# Binding around a loop tryptophan in a DUF2147 protein

A tryptophan in a loop is the landmark of this site, which also takes in a neighbouring strand and a cluster of acidic side chains. The target is a DUF2147 domain-containing protein from Nitrosomonadales, possibly just one domain of it, and the binder is a 94-residue minibinder. Every structure and binding effect described here is computed, not measured.

Target sequence: MGAQADITGLWQEYDDDTGKVDALIRISRKADNTYEGAIEKVVEQPGIPSETECSHCTGELHNHPMLGLRILWGMKRHDKLHYEDGEILDPDDGKIYHCSIRLSEDGKTLQVTGFINFSWIGQSEIWRRSE

Starting binder: MRAETLVLSDVDPSARFTLEVYDENGTPVPVNGIEPGQVLTPEEAQAGLDEAVAIARERARRNPRFTLRPRMVYVADVVDVEIAGLPIRVERLR

Folding the sequences together gives this model.
Amino acid sequence: MGAQADITGLWQEYDDDTGKVDALIRISRKADNTYEGAIEKVVEQPGIPSETECSHCTGELHNHPMLGLRILWGMKRHDKLHYEDGEILDPDDGKIYHCSIRLSEDGKTLQVTGFINFSWIGQSEIWRRSE
Amino acid sequence: MRAETLVLSDVDPSARFTLEVYDENGTPVPVNGIEPGQVLTPEEAQAGLDEAVAIARERARRNPRFTLRPRMVYVADVVDVEIAGLPIRVERLR
Repeated sequence: MGAQADITGLWQEYDDDTGKVDALIRISRKADNTYEGAIEKVVEQPGIPSETECSHCTGELHNHPMLGLRILWGMKRHDKLHYEDGEILDPDDGKIYHCSIRLSEDGKTLQVTGFINFSWIGQSEIWRRSE
Repeated sequence: MRAETLVLSDVDPSARFTLEVYDENGTPVPVNGIEPGQVLTPEEAQAGLDEAVAIARERARRNPRFTLRPRMVYVADVVDVEIAGLPIRVERLR
């Protein structure tokens, strides 16, 4: 039987204002079986400015290039569709959130949710698997 | 990356909430058929949040000065959120 889908692979992240892809995120599984993700491509759209550096990041990440920036780490697979206990860096505000991810049953979308301080309410966005 | 929705997480199915969305005068208004002060199940509260976010997205579409980046303030079991100028209050009842 085929391997079950997981969150590894290349994912499209969208600019919420324009609805267009603004980055491709590569998620990979590490040797310790946690998952992490980095910006593999910053997608420029005609007439739409894109940030090339993380100007709101702090410390050594201040003005780090978007390309190659690790934004997701420590994700643990809880079950077929649910990943928990990770952290996600939001380059738009430079803050790190606790992160959970839900993979769709068809394996083609992720619901990526960030939380501050283990709150019972979070902020969520959709990433789509790239082709 | 910008939040596209607000999600209740790790909530007991027996948990109860209130949800209030305010107009420009600071007056609560109904959202998704929810009256201010109405006690909600997690499913009802989530549906209300989804509609509140939809309203905020429409405001941002009409006025480019608005952003969809939420501003959240946590005090105990009350969360005040502002998205695209739309004030939202969610309270988890004990």

The binder's first strand pairs with the target's backbone at Gly122 and Ser124, while binder residues Leu8, Phe17, Val79, Val90 and Arg92 gather around target Trp120. Each round makes one mutation in the template, meaning the best binder so far.

## Around Trp120

Round 1 tries Asp77Leu, which is predicted to diminish binding. Asp77 lies in a binder loop and only grazes target Trp120. The variant cannot be placed reliably on the target, so its contacts offer no explanation.

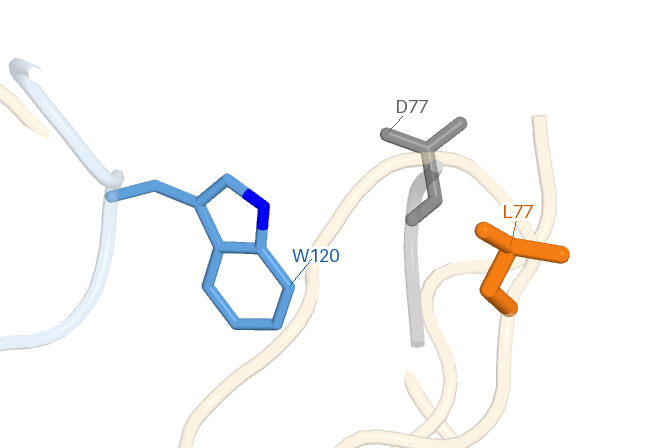
Asp77Leu laid onto the template's pose near target Trp120, with the old side chain gray, the new one orange and the target blue. In every panel, a dashed line is a polar contact in that particular model; the text goes by what most predictions agree on, which may be fewer bonds.

With Leu8Met in round 2, predicted affinity holds steady. On the binder's first strand, leucine rests against target Trp120 and Ile121. Methionine keeps only the tryptophan contact, but binder Val90 now reaches Ile121, perhaps compensating. The starting design remains the template.

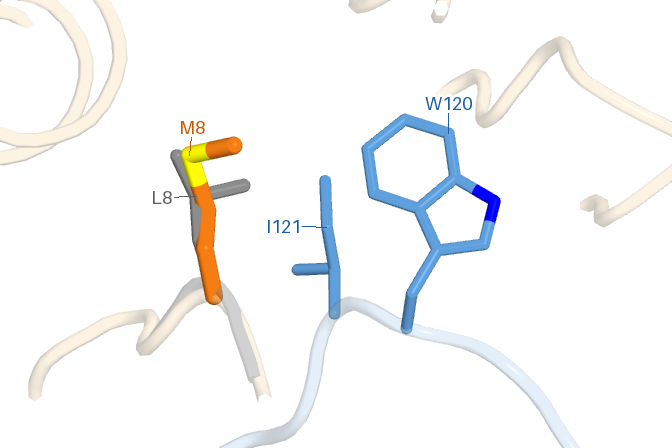
Leu8Met beside target Trp120 and Ile121.

## The acidic cluster and the binder's loops

Glu4Arg, in round 3, is predicted to boost binding. The first-strand glutamate lies against target Glu125 and holds its negative charge near target Asp16. Arginine forms salt bridges with both and a hydrogen bond to target Gln123, so repulsion plausibly gives way to attraction. The mutation joins the template.

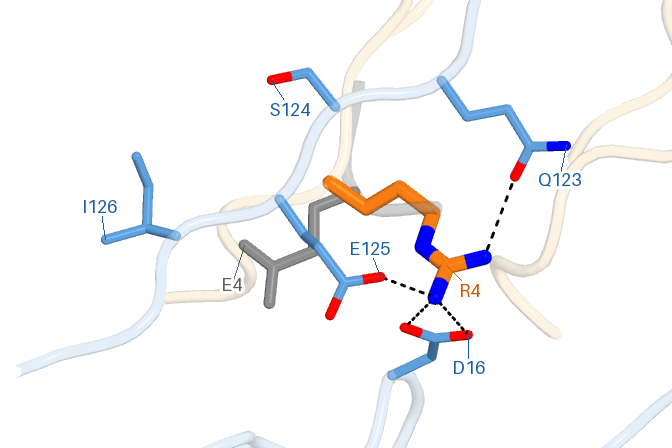
Glu4Arg with target Asp16, Gln123 and Glu125.

Round 4 brings Asp77Val, and predicted affinity falls sharply. Again there is no trustworthy bound model to compare with the aspartate's light touch on target Trp120.

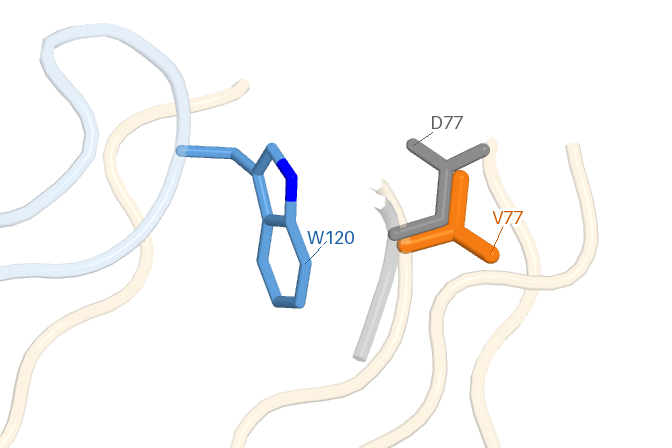
Asp77Val near target Trp120.

In round 5, Arg69Val leaves predicted binding about the same. In the current template, this loop arginine forms salt bridges with target Asp16, Asp90, Asp92 and Asp93, whereas valine simply leans on Asp16. The bridges may be worth less than they appear, since charges must shed water to pair. The template retains arginine.

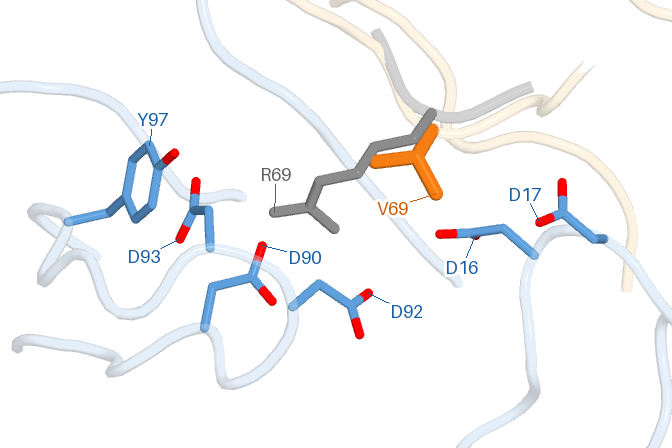
Arg69Val facing target Asp16, Asp90, Asp92 and Asp93.

Arg69Asn follows in round 6 and is predicted to diminish binding. The same bridges vanish, asparagine scarcely reaches target Asp16, and binder Met72 loses its contact with target Ile121. Perhaps valine's packing makes up for the lost bridges while asparagine offers too little in return.

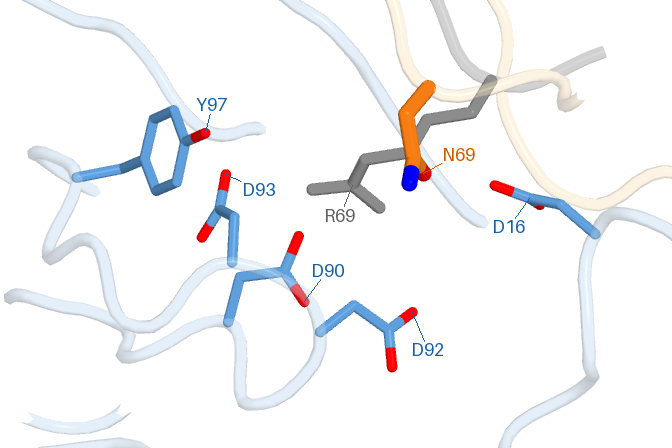
Arg69Asn facing target Asp16, Asp90, Asp92 and Asp93.

## Phe115 and the tryptophan loop

Round 7 introduces Ser9Ile, and predicted affinity rises sharply. Just beyond the binder's first strand, serine contacts target Phe115 and makes a backbone hydrogen bond with target Trp120. Isoleucine preserves both and adds packing against target Thr113, Trp120 and Ile121. Its larger, branched side chain probably buries this mostly hydrophobic patch more fully. Ile9 is carried forward with Arg4.

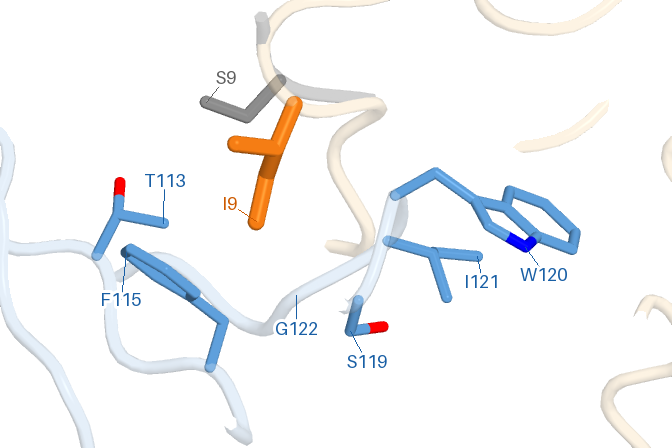
Ser9Ile among target Thr113, Phe115, Trp120 and Ile121.

Asp77Gly, the mutation in round 8, is predicted to diminish binding greatly, and its placement on the target is uncertain. Leucine, valine and glycine differ widely, yet all fare worse than an aspartate that hardly meets the target. Asp77 may help shape its own loop, though the contacts cannot establish that.

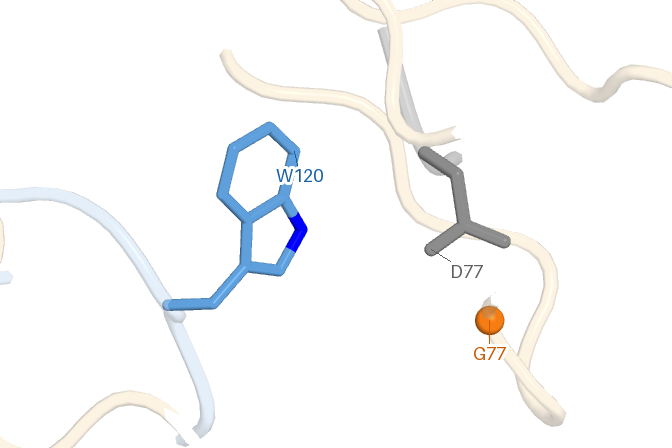
Asp77Gly laid onto the template's pose near target Trp120.

## Near Asp16 and Gln123

In round 9, Arg2Met is predicted to boost binding. Near the binder's amino terminus, arginine skims target Tyr14, Asp15, Asp16, Gly19 and Ile126, while methionine makes no lasting contact. Binder Arg69 gains packing against target Asp93, so the benefit may be indirect, but its cause is unclear. Met2 enters the template.

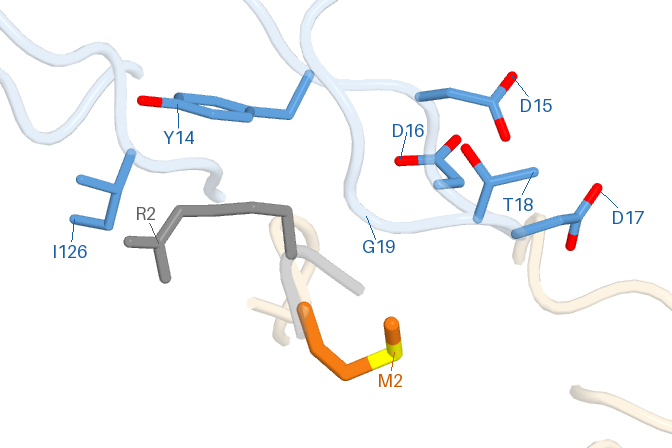
Arg2Met near target Tyr14, Asp15, Asp16, Gly19 and Ile126.

Round 10 tests Met72His, and predicted affinity falls steeply. On the binder's third strand, methionine lightly brushes target Ile121 and Gln123. Histidine has no persistent target contact, although the backbone of binder Ala76 gains a hydrogen bond to target Trp120. These small shifts do not explain so large a loss.

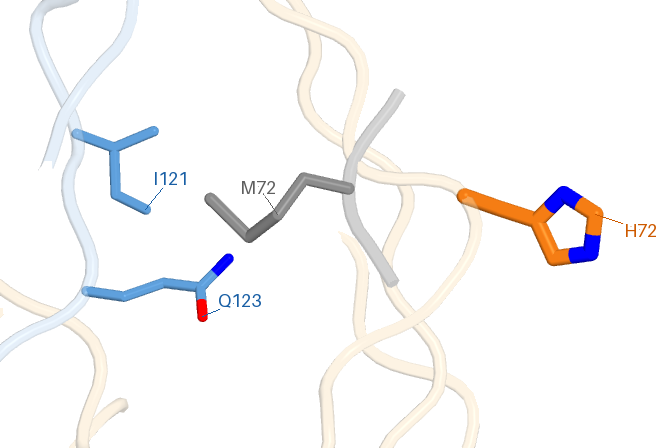
Met72His beside target Ile121 and Gln123.

Arg4Glu in round 11 is predicted to diminish binding severely. In this template, arginine forms salt bridges with target Asp16, Asp90 and Glu125 and a hydrogen bond with Gln123. Glutamate gives these up, instead lying against target Glu125 and Ile126 with a backbone hydrogen bond to Ser124. The reversal supports the inference that this acidic surface favors a positive charge at position 4.

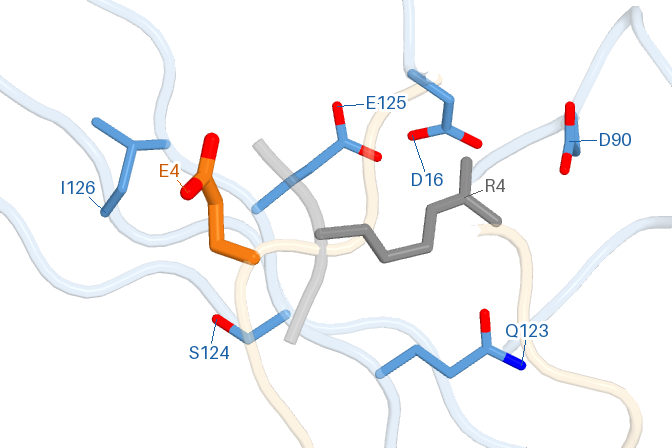
Arg4Glu with target Asp16, Asp90, Gln123 and Glu125.

## The hydrophobic patch and the site's rim

With Ile9Ala in round 12, predicted affinity falls a long way. Alanine retains the contact with target Phe115 and the backbone bond to Trp120, but loses isoleucine's packing against Thr113, Trp120 and Ile121. Binder Asp10 also comes near the like-charged target Glu84. Alanine's contacts mirror serine's, suggesting that position 9 needs bulk as well as nonpolar character.

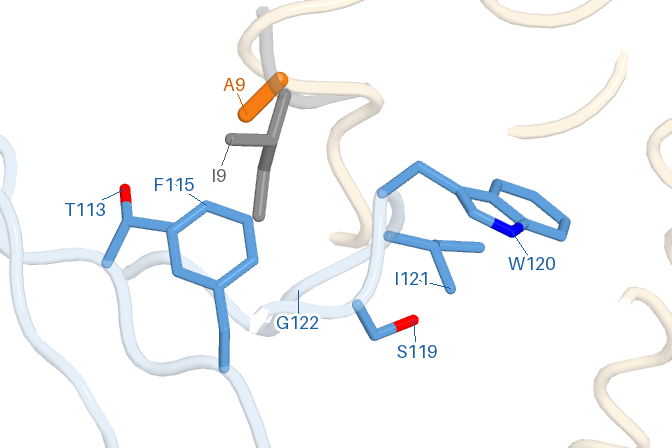
Ile9Ala among target Thr113, Phe115, Trp120 and Ile121.

Round 13's Leu68Arg is predicted to diminish binding. Either residue in this binder loop bonds to target Asp17 through its backbone, and arginine adds no salt bridge despite the nearby acids. Binder Thr67 gains a hydrogen bond to Asp17 and binder Met72 settles against target Ile121, so the contacts leave the decline unexplained.

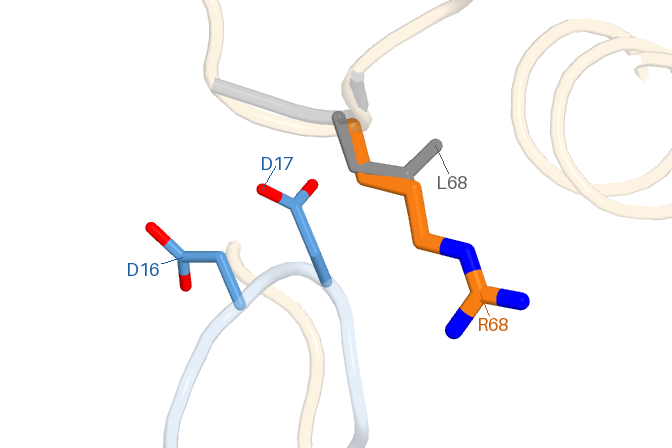
Leu68Arg beside target Asp16 and Asp17.

Met1Gln, in round 14, makes little difference to predicted affinity. The binder's first residue goes from a glancing contact with target Gly19 to no stable contact, consistent with a peripheral role. The template keeps Met1.

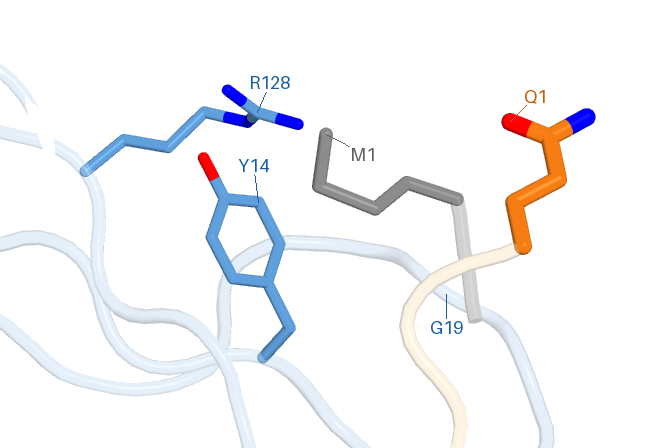
Met1Gln near target Tyr14, Gly19 and Arg128.

## Side chains on the binder's strands

Round 15 makes the mutation Leu8Val, and predicted affinity falls. Leucine sits against target Trp120, which the shorter valine only just reaches. Since methionine keeps that contact and is tolerated, side-chain length seems to matter here.

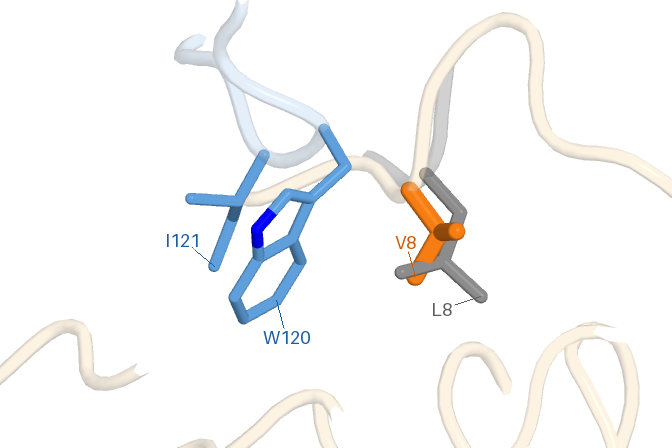
Leu8Val beside target Trp120 and Ile121.

In round 16, Val79Leu is predicted to diminish binding greatly. From the binder's fourth strand, both residues contact target Trp120 and Ile121, and the variant adds a contact between binder Tyr74 and target Ser119. Nothing there accounts for the loss. Leucine might crowd the cluster, or suit the strand less well than the beta-branched valine.

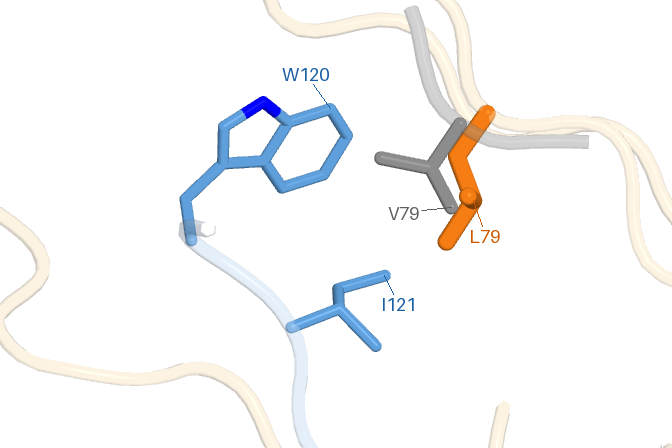
Val79Leu beside target Trp120 and Ile121.

Round 17 tries Arg4Tyr, and predicted affinity falls sharply. Tyrosine still lies against target Asp16 and Gln123, but lacks arginine's salt bridges and its hydrogen bond to Gln123. Together with the glutamate result, this suggests that filling the space cannot substitute for complementary charge.

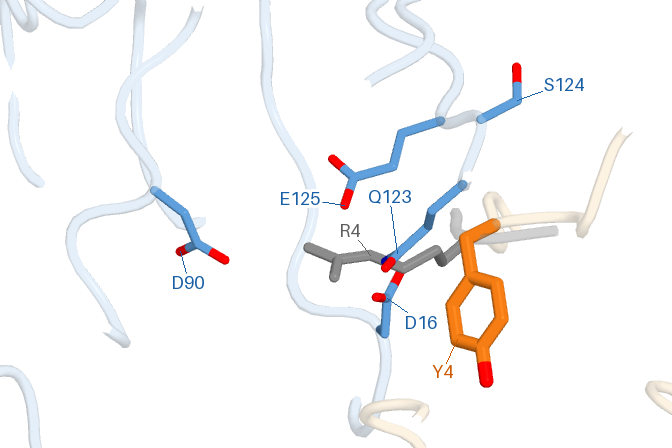
Arg4Tyr with target Asp16, Asp90, Gln123 and Glu125.

## The whole interface

The best design overall carries Arg2Met, Glu4Arg and Ser9Ile. Its predicted binding is far better than that of the start, and its interface is modelled with confidence.

Final binder: MMARTLVLIDVDPSARFTLEVYDENGTPVPVNGIEPGQVLTPEEAQAGLDEAVAIARERARRNPRFTLRPRMVYVADVVDVEIAGLPIRVERLR

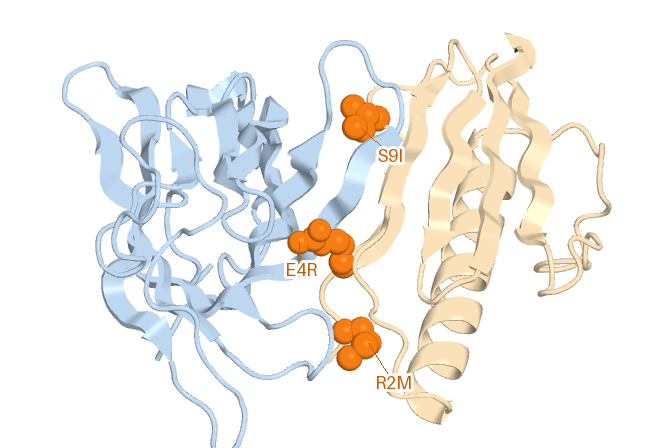
The final complex, with the target pale blue, the binder pale orange and the side chains changed by Arg2Met, Glu4Arg and Ser9Ile as orange spheres.

The predictions favor a binder that pairs its backbone with the target's, through Thr5 and Val7 to target Ser124 and Gly122, and anchors that pairing at both ends. At one end, position 4 does best with arginine reaching target Asp16, Asp90 and Glu125. At the other, position 9 favors a bulky hydrophobic residue such as isoleucine against target Thr113, Phe115, Trp120 and Ile121. Around the tryptophan, the models prefer leucine or methionine at binder position 8 and valine at 79.

Elsewhere on the binder, position 69 accepts arginine or valine, and Met2, Leu68, Met72 and Asp77 are preferred to the alternatives tried, for reasons the contacts do not reveal. The predictions argue against glutamate or tyrosine at 4, a shorter side chain at 8, a small one at 9, asparagine at 69 and leucine at 79. They also caution against assuming that a residue is free to change because it hardly meets the target.